We start with a minibinder of 63 residues that lays two helices against its target, an Ala-tRNA(Pro) deacylase from Pseudonocardiaceae. None of the binders we will discuss has been made or tested, so every structure and every effect on binding is a prediction.

Here is the target sequence, which may be one domain of the protein: MTGQDGYHAILHLLDAHGTAYRVMEHEPAGPTAEASAQRGHDLTDAAKCLIVELKGETEPKYVLAVVEGHRRVHLKSVRRLFGCSDASLAPAEVAERFGRAKIGSIPPFAFEGALELVVDVRLLDHPTIYFNAARLDRSLELDVRSYLQVAMPRIARIAR

And here is the starting binder: NEDEEEDEEDKKEQRKAFLKMIKFYAEEAEKAAEEGGADGEKAAKNYLKNIKNTQESMAISQQ

Backbone model:
């Protein structure tokens, strides 16, 4: 259960779809602003990924929430989307398990069947997006249309 | 009253973005259906599901 497994899974997925992407190597960076500086792009083009835990009827529900790098996830919007009574950021251990990556490097791909992928609609106005690819020292540059074809996210308004 | 104007412009821009996404998924669903087979039918169903979810998300954002 390492970032190496998540990184390879992402590349394998993109390669299987014939998707063009650019791998970016950089010094380890977790915070989105720091990673954006390392990559050399506007913070607004970053896809910031957080795992949200929702109170379900019998067991928790988990959401991979993806927003523009300068925004914050609006937990109330996420819980309303799923009709849940409570929402919080998942504990780090849980988030790393679902994201198959360390905190700060969780990519915008949901490889776990129980993990719901939701992307804020405003991120999708950017023609190119940037994100850590399950490693703190590896990122991808990816066309947003290609991202949509591969990830097929649920689209919603979940950022503030 | 500035906050209200920003909210209304925000809602208009977001509605436009949602409609753009609905159009994108509809086009992808058509492509998948035209290619056919089990994989094409599954992909088309997934895109149609995302259209429905995007429509629901747009309705929620307009409340």
């Amino acid at each position: 259960m390492t970032g190496q497994d998540g990184y390879h899974a992402i590349l394998h997925l993109l390669d299987a779809h014939g998707t063009a992407y650019r791998v970016m190597e950089h010094e380890p960076a977790g915070p989105t602003a720091e990673a954006s500086a390392q990559r050399g792009h506007d913070l607004t083009d970053a896809a910031k990924c957080l795992i949200v835990e929702l109170k379900g009827e019998t067991e928790p529900k988990y959401v991979l929430a993806v927003v523009e790098g300068h925004r914050r996830v609006h937990l109330k919007s996420v819980r309303r989307l799923f009709g849940c009574s409570d929402a919080s950021l998942a504990p780090a251990e849980v988030a790393e398990r679902f994201g198959r990556a360390k905190i700060g490097s969780i990519p915008p791909f949901a490889f776990e069947g129980a993990l719901e992928l939701v992307v804020d609609v405003r991120l999708l106005d950017h023609p190119t997006i940037y994100f850590n690819a399950a490693r703190l020292d590896r990122s991808l540059e990816l066309d947003v249309r290609s991202y949509l074809q591969v990830a097929m996210p649920r689209i919603a308004r979940i950022a503030r | 009253n500035e906050d209200e104007e920003e909210d209304e412009e925000d809602k208009k821009e977001q509605r436009k973005a949602f409609l753009k996404m609905i159009k994108f998924y509809a086009e992808e669903a058509e492509k998948a259906a035209e290619e056919g087979g089990a994989d094409g039918e599954k992909a088309a169903k997934n895109y149609l599901k995302n259209i429905k979810n995007t429509q629901e998300s747009m309705a929620i954002s307009q409340q």

On the binder's first helix, Ala17, Phe18, Met21 and Phe24 cover a hydrophobic patch that includes the target's Val121, Leu124, Leu148 and Ile155. The second helix follows a loop and strand of the target, where binder Asn50 and Ser57 hydrogen-bond to the backbone of Met152 and Ile155. Mutations are always in the binder, and each mutant is compared with the best design so far, which I call the parent sequence.

Our first mutant combines Ala17→Arg and Glu28→Phe on the first helix. Ala17 rests on target Val121, and Glu28 hydrogen-bonds to target Gln149. Together they are predicted to strengthen binding greatly, and both enter the parent sequence. Arg17 forms a salt bridge with target Asp125, despite the like charge of Arg122 nearby, while Phe28 spreads over target Arg145, Leu148 and Gln149. Elsewhere, binder Glu27 pairs with Arg145 and binder Tyr47 engages Gln149. The new charge pairs and wider packing could both help, but we cannot divide the credit.

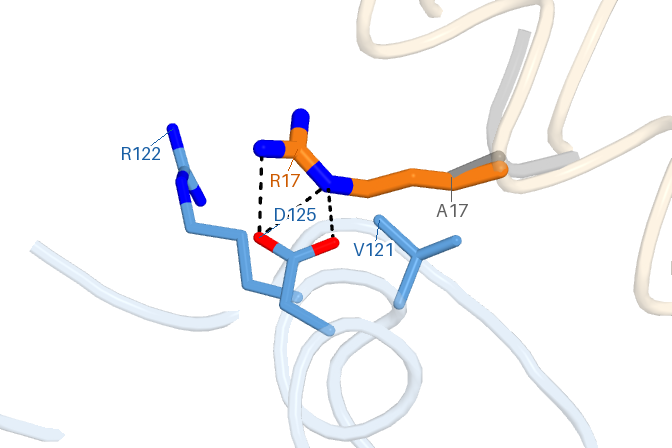
Ala17→Arg beside Val121, Arg122 and Asp125, with the old side chain gray, the new one orange and target residues blue. Each close-up shows one of several predicted models, with close polar atoms joined by dashes; the discussion ignores those that don't recur across predictions.

Next door, consider Phe18→Met, replacing a ring that sits on target Val121, Ile155 and Ala156. This is expected to reduce affinity, so Phe18 stays. Methionine touches the same residues, and the contacts alone do not explain the loss. Perhaps a rigid ring fills this space better than a flexible chain.

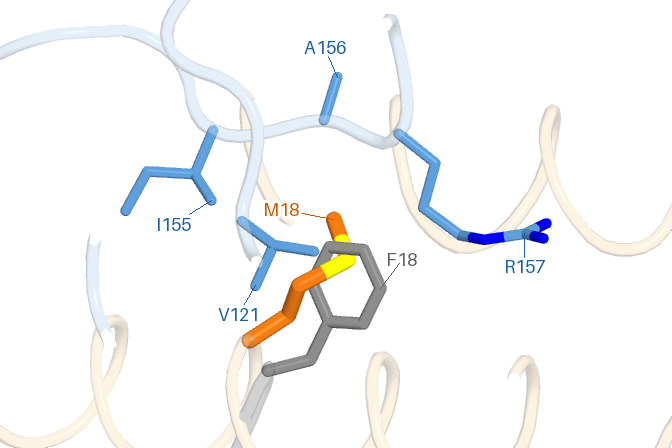
Phe18→Met with target Val121, Ile155, Ala156 and Arg157.

On the second helix we have Tyr47→Lys. The tyrosine lies against target Gln149 and Met152 and hydrogen-bonds to the Gln149 backbone. The mutation is predicted to destabilize the complex severely, and it is dropped. The mutant cannot be placed reliably on the target, so I can only infer that a flexible, charged chain is a poor substitute for the ring and its hydroxyl.

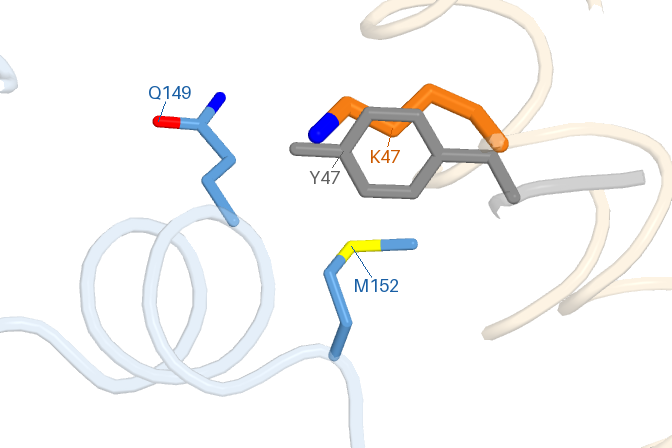
Tyr47→Lys with target Gln149 and Met152.

What about Phe28→Ile? The position stays hydrophobic, with a branched side chain in place of the ring that spans target Arg145, Leu148 and Gln149. This mutant is inferior by the score, and the parent sequence stands. Isoleucine reaches only Gln149, which suggests that reach matters here as well as hydrophobicity.

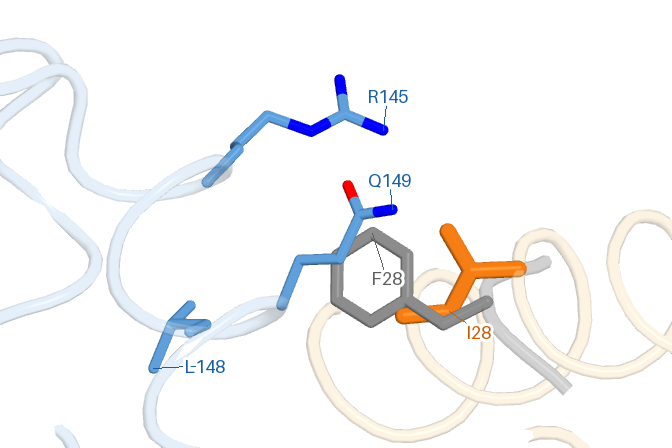
Phe28→Ile with target Arg145, Leu148 and Gln149.

Now take Asp3→Ser together with Tyr25→Leu, both on the first helix. Asp3 has no lasting contact with the target, whereas Tyr25 hydrogen-bonds to the backbone of target Pro153. Binding is predicted to weaken sharply, and neither mutation is kept. No dependable bound structure emerges. Leucine's side chain cannot make that hydrogen bond, so position 25 is the likelier cause, though it is not changed alone.

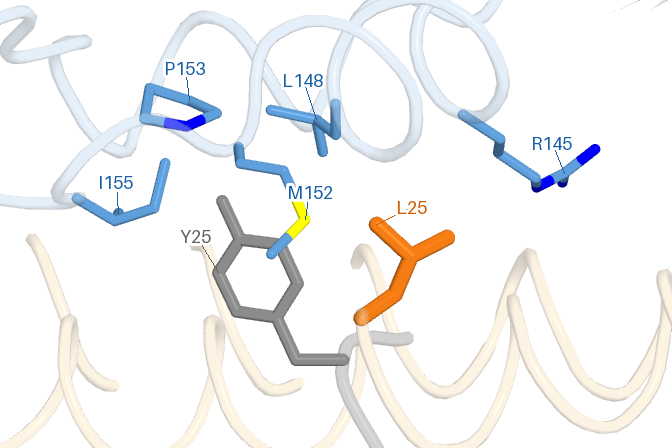
Tyr25→Leu with target Arg145, Leu148, Met152, Pro153 and Ile155.

Another pair is Glu2→Lys and Phe28→Trp. Glu2, at the start of the binder, only grazes target Arg160, and Phe28 covers target Arg145, Leu148 and Gln149. Predicted affinity is essentially unchanged, so we keep the parent sequence. Lys2 finds no regular partner, and tryptophan covers the same residues as phenylalanine. There seems to be room for a larger ring, with no evident benefit.

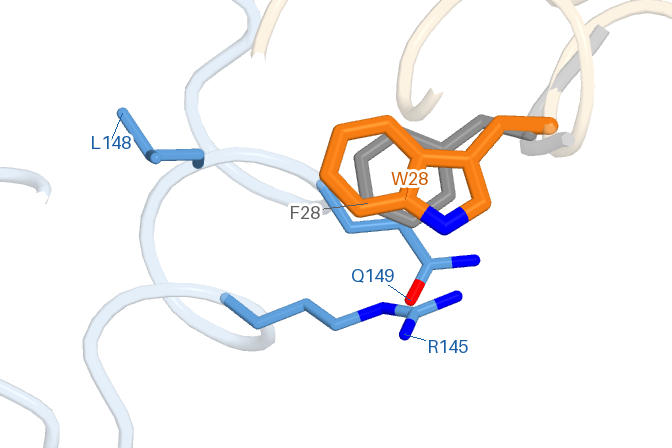
Phe28→Trp with target Arg145, Leu148 and Gln149.

Phe28→Tyr adds a hydroxyl to that same ring, and it comes with Asn46→Asp on the second helix, where the asparagine just brushes target Met152. By the score this mutant is far inferior, and it is set aside. Tyr28 hydrogen-bonds to target Gln149 but leaves Arg145 and Leu148, while Asp46 puts a charge against Met152. Binder Phe18 also loses target Val121 and Ile155. Either polar addition could be disturbing the hydrophobic fit.

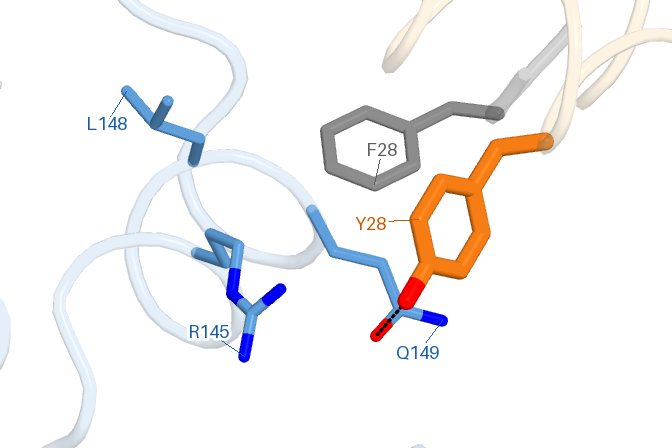
Phe28→Tyr with target Arg145, Leu148 and Gln149.

Early in the first helix, Glu6→Asn replaces a residue that forms a salt bridge with target Arg157. The predicted effect on binding is negligible, and Glu6 remains. Asn6 makes no persistent contact, so the bridge appears to be worth little, as is common for charge pairs exposed to water.

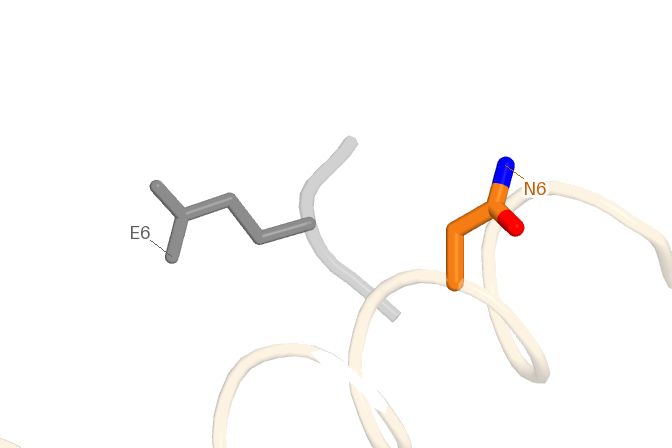
Glu6→Asn, with the old binder laid onto the new pose and no target residue near enough to draw.

Suppose we combine Glu27→Trp with Phe28→Trp. Glu27 makes a salt bridge with target Arg145, which the neighboring Phe28 also touches. The pair is expected to reduce affinity drastically and is not carried forward. How this mutant would sit is uncertain. Since Trp28 is tolerated in an earlier mutant, I suspect the loss of the Glu27 bridge, or crowding between adjacent tryptophans.

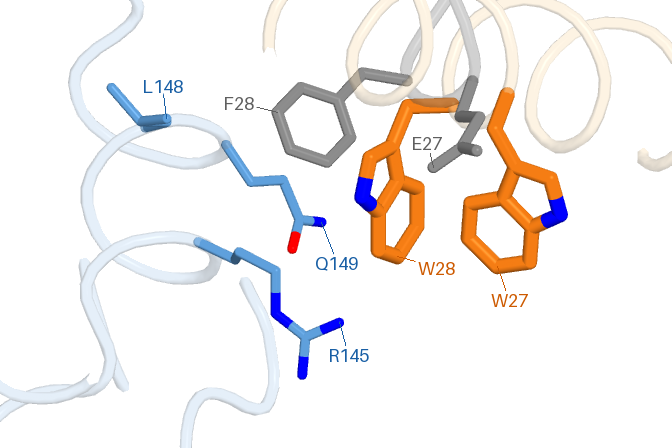
Glu27→Trp and Phe28→Trp with target Arg145, Leu148 and Gln149.

With Tyr47→Trp, a larger aromatic replaces the tyrosine that lies on target Gln149 and Met152. The complex is predicted to be strongly destabilized, so tyrosine stays. Tryptophan still touches both residues, but the hydrogen bond to the Gln149 backbone is gone. Aromatic packing alone is apparently insufficient, and the extra bulk may also cost something.

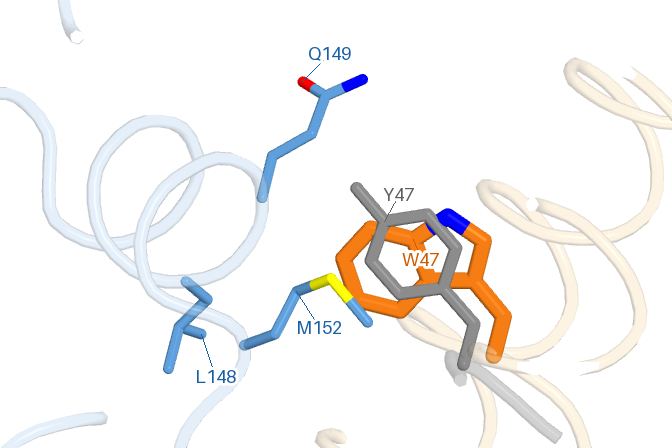
Tyr47→Trp with target Leu148, Gln149 and Met152.

Tyr47→Leu exchanges that same ring and hydrogen bond for a smaller aliphatic side chain. This is predicted to weaken binding greatly, and it is discarded. Leu47 does not stay in touch with the target, and binder Asn50 loses its hydrogen bond to the backbone of target Met152. The tyrosine may therefore help seat this whole stretch of helix.

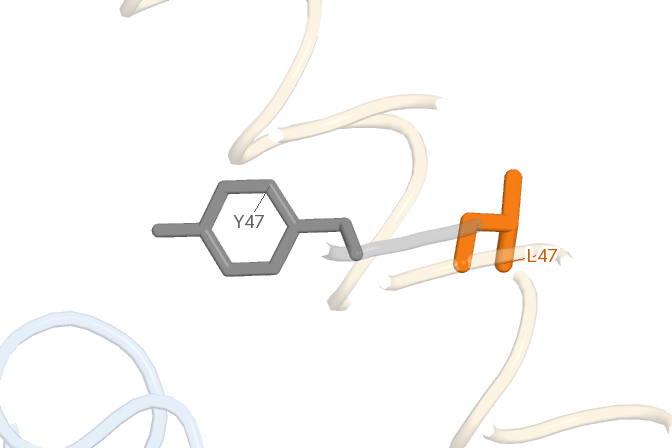
Tyr47→Leu, with the old binder superimposed on the new pose and no target residue within drawing range.

Back on the first helix, we come to Gln14→Phe. In the parent sequence, the glutamine leans on target Arg157. The mutation is expected to enhance affinity, and this mutant becomes the parent sequence. Phe14 keeps Arg157 and adds target Val121 and Arg122. Binder Tyr25 takes over contact with target Leu148 from binder Met21, and binder Ser61 meets Arg157. The ring probably extends the hydrophobic interface, since arginine's long chain and flat end both make good surfaces for an aromatic.

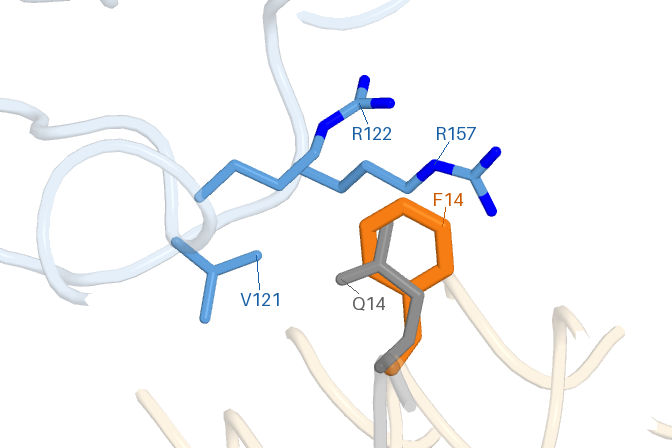
Gln14→Phe with target Val121, Arg122 and Arg157.

Asn46→Ala shortens a side chain that now rests against target Met152. By the score the two designs are about level, and the mutation is not adopted. Alanine still touches Met152, so the amide seems dispensable.

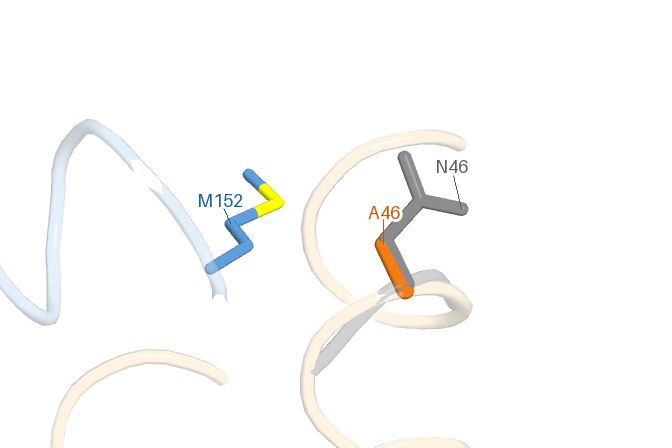
Asn46→Ala with target Met152.

Now look at Tyr47→Gln with Asn50→Asp. The original residues hydrogen-bond to the target backbone, at Gln149 and Met152 respectively. A large drop in affinity is expected, and the parent sequence holds. There is no trustworthy bound arrangement to inspect. Glutamine lacks the ring, and charged aspartate cannot donate a side-chain hydrogen bond as asparagine can. Given how sensitive position 47 is, though, we learn little about position 50 itself.

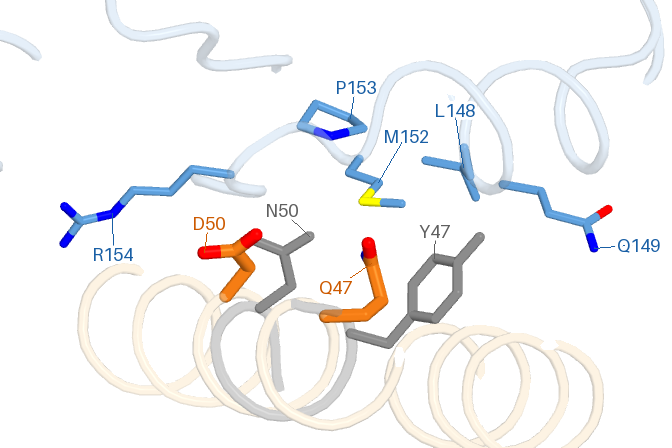
Tyr47→Gln and Asn50→Asp, laid onto the earlier design's pose, with target Leu148, Gln149, Met152, Pro153 and Arg154.

Lys31→Gln changes a first-helix residue that has no regular partner on the target. Predicted binding hardly moves, so Lys31 is retained. Gln31 does gain a hydrogen bond to target Gln149, but that bond may simply replace one made with water.

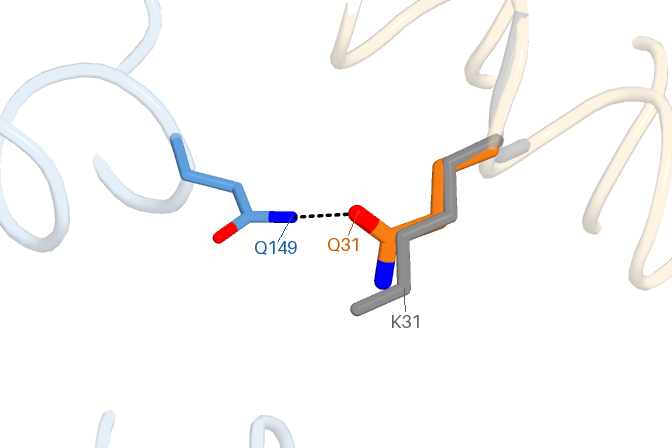
Lys31→Gln with target Gln149.

Glu6→Arg and Ser57→Lys put a positive charge on each helix. Glu6 pairs with target Arg157, while Ser57 hydrogen-bonds to the backbone of target Ile155 and touches Ala156. The combination is predicted to destabilize the complex, and neither mutation goes forward. Those contacts disappear, and Lys57 lands near the like charge of target Arg154. Because removing the Glu6 bridge has little effect in the asparagine mutant, repulsion and the lost hydrogen bond at position 57 are plausible causes, although Arg6 may contribute.

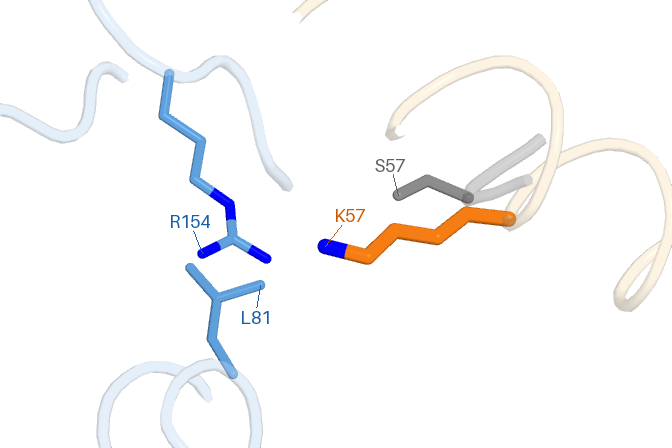
Ser57→Lys with target Leu81 and Arg154, the old binder laid onto the new pose.

Asn46→Gln lengthens the amide side chain that lies on target Met152. Affinity is expected to stay about the same, and we keep Asn46. Glutamine touches Met152 just as asparagine and alanine do, suggesting that this contact is undemanding about size.

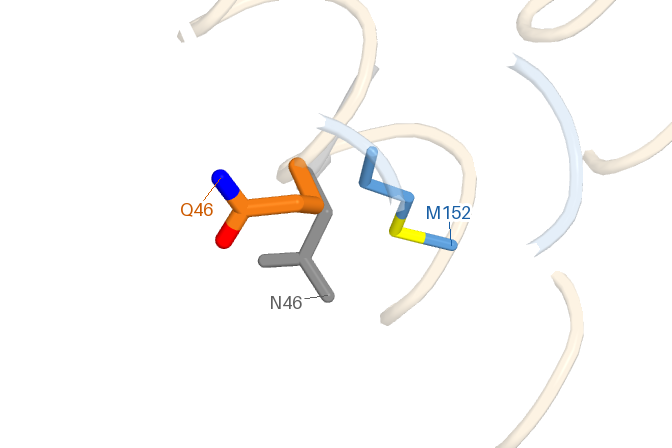
Asn46→Gln with target Met152.

Then there is Asp3→Leu with Met21→Ala. Asp3 has no steady hold on the target, while Met21, in the middle of the first helix's binding face, touches target Leu124 and Ile155. This mutant is superior by the score, and both mutations are kept. Leu3 also lacks a lasting contact, Ala21 retains only Ile155, and binder Phe24 loses target Leu148. However, binder Lys20 gains a hydrogen bond to the Leu124 backbone. A smaller residue may let the helix settle differently, but that bond also appears in mutants predicted to bind more weakly, and neither mutation is examined alone.

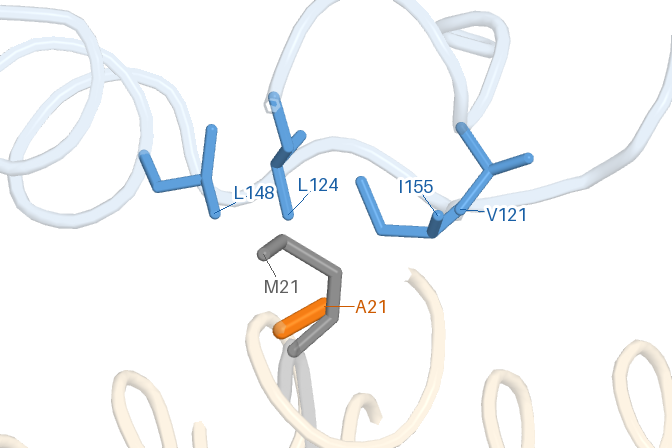
Met21→Ala with target Val121, Leu124, Leu148 and Ile155.

That mutant is the best design overall. It carries Asp3→Leu, Gln14→Phe, Ala17→Arg, Met21→Ala and Glu28→Phe, its interface is modelled with confidence, and it is predicted to bind far more strongly than the starting design.

Here is its sequence: NELEEEDEEDKKEFRKRFLKAIKFYAEFAEKAAEEGGADGEKAAKNYLKNIKNTQESMAISQQ

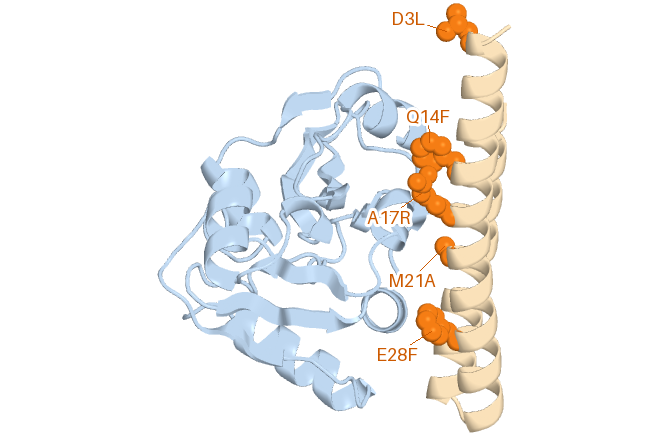
The whole final complex, with the target pale blue, the binder pale orange and side chains that differ from the start as orange spheres.

So what does this target want? Along the binder's first helix, the predictions favor broad, nonpolar rings: Phe14 and Phe18 around target Val121, and Phe28 across target Arg145, Leu148 and Gln149, where tryptophan also seems acceptable. The favored design also has a small residue at position 21 and complementary charges, with binder Arg17 facing target Asp125 and binder Glu27 facing target Arg145, though the evidence for these comes from paired mutations.

The predictions also favor keeping the hydrogen bonds to the target backbone between Gln149 and Ile155. Binder Tyr47 is the clearest case, since every replacement tried fares much worse, and Tyr25, Asn50 and Ser57 look worth preserving on less direct evidence. Binder positions 6, 31 and 46 accept the uncharged substitutions tried, with no predicted gain. What the predictions suggest avoiding is replacing Tyr47, trading the rings at 18 or 28 for aliphatic chains, and bringing positive charge up against the target's Arg154.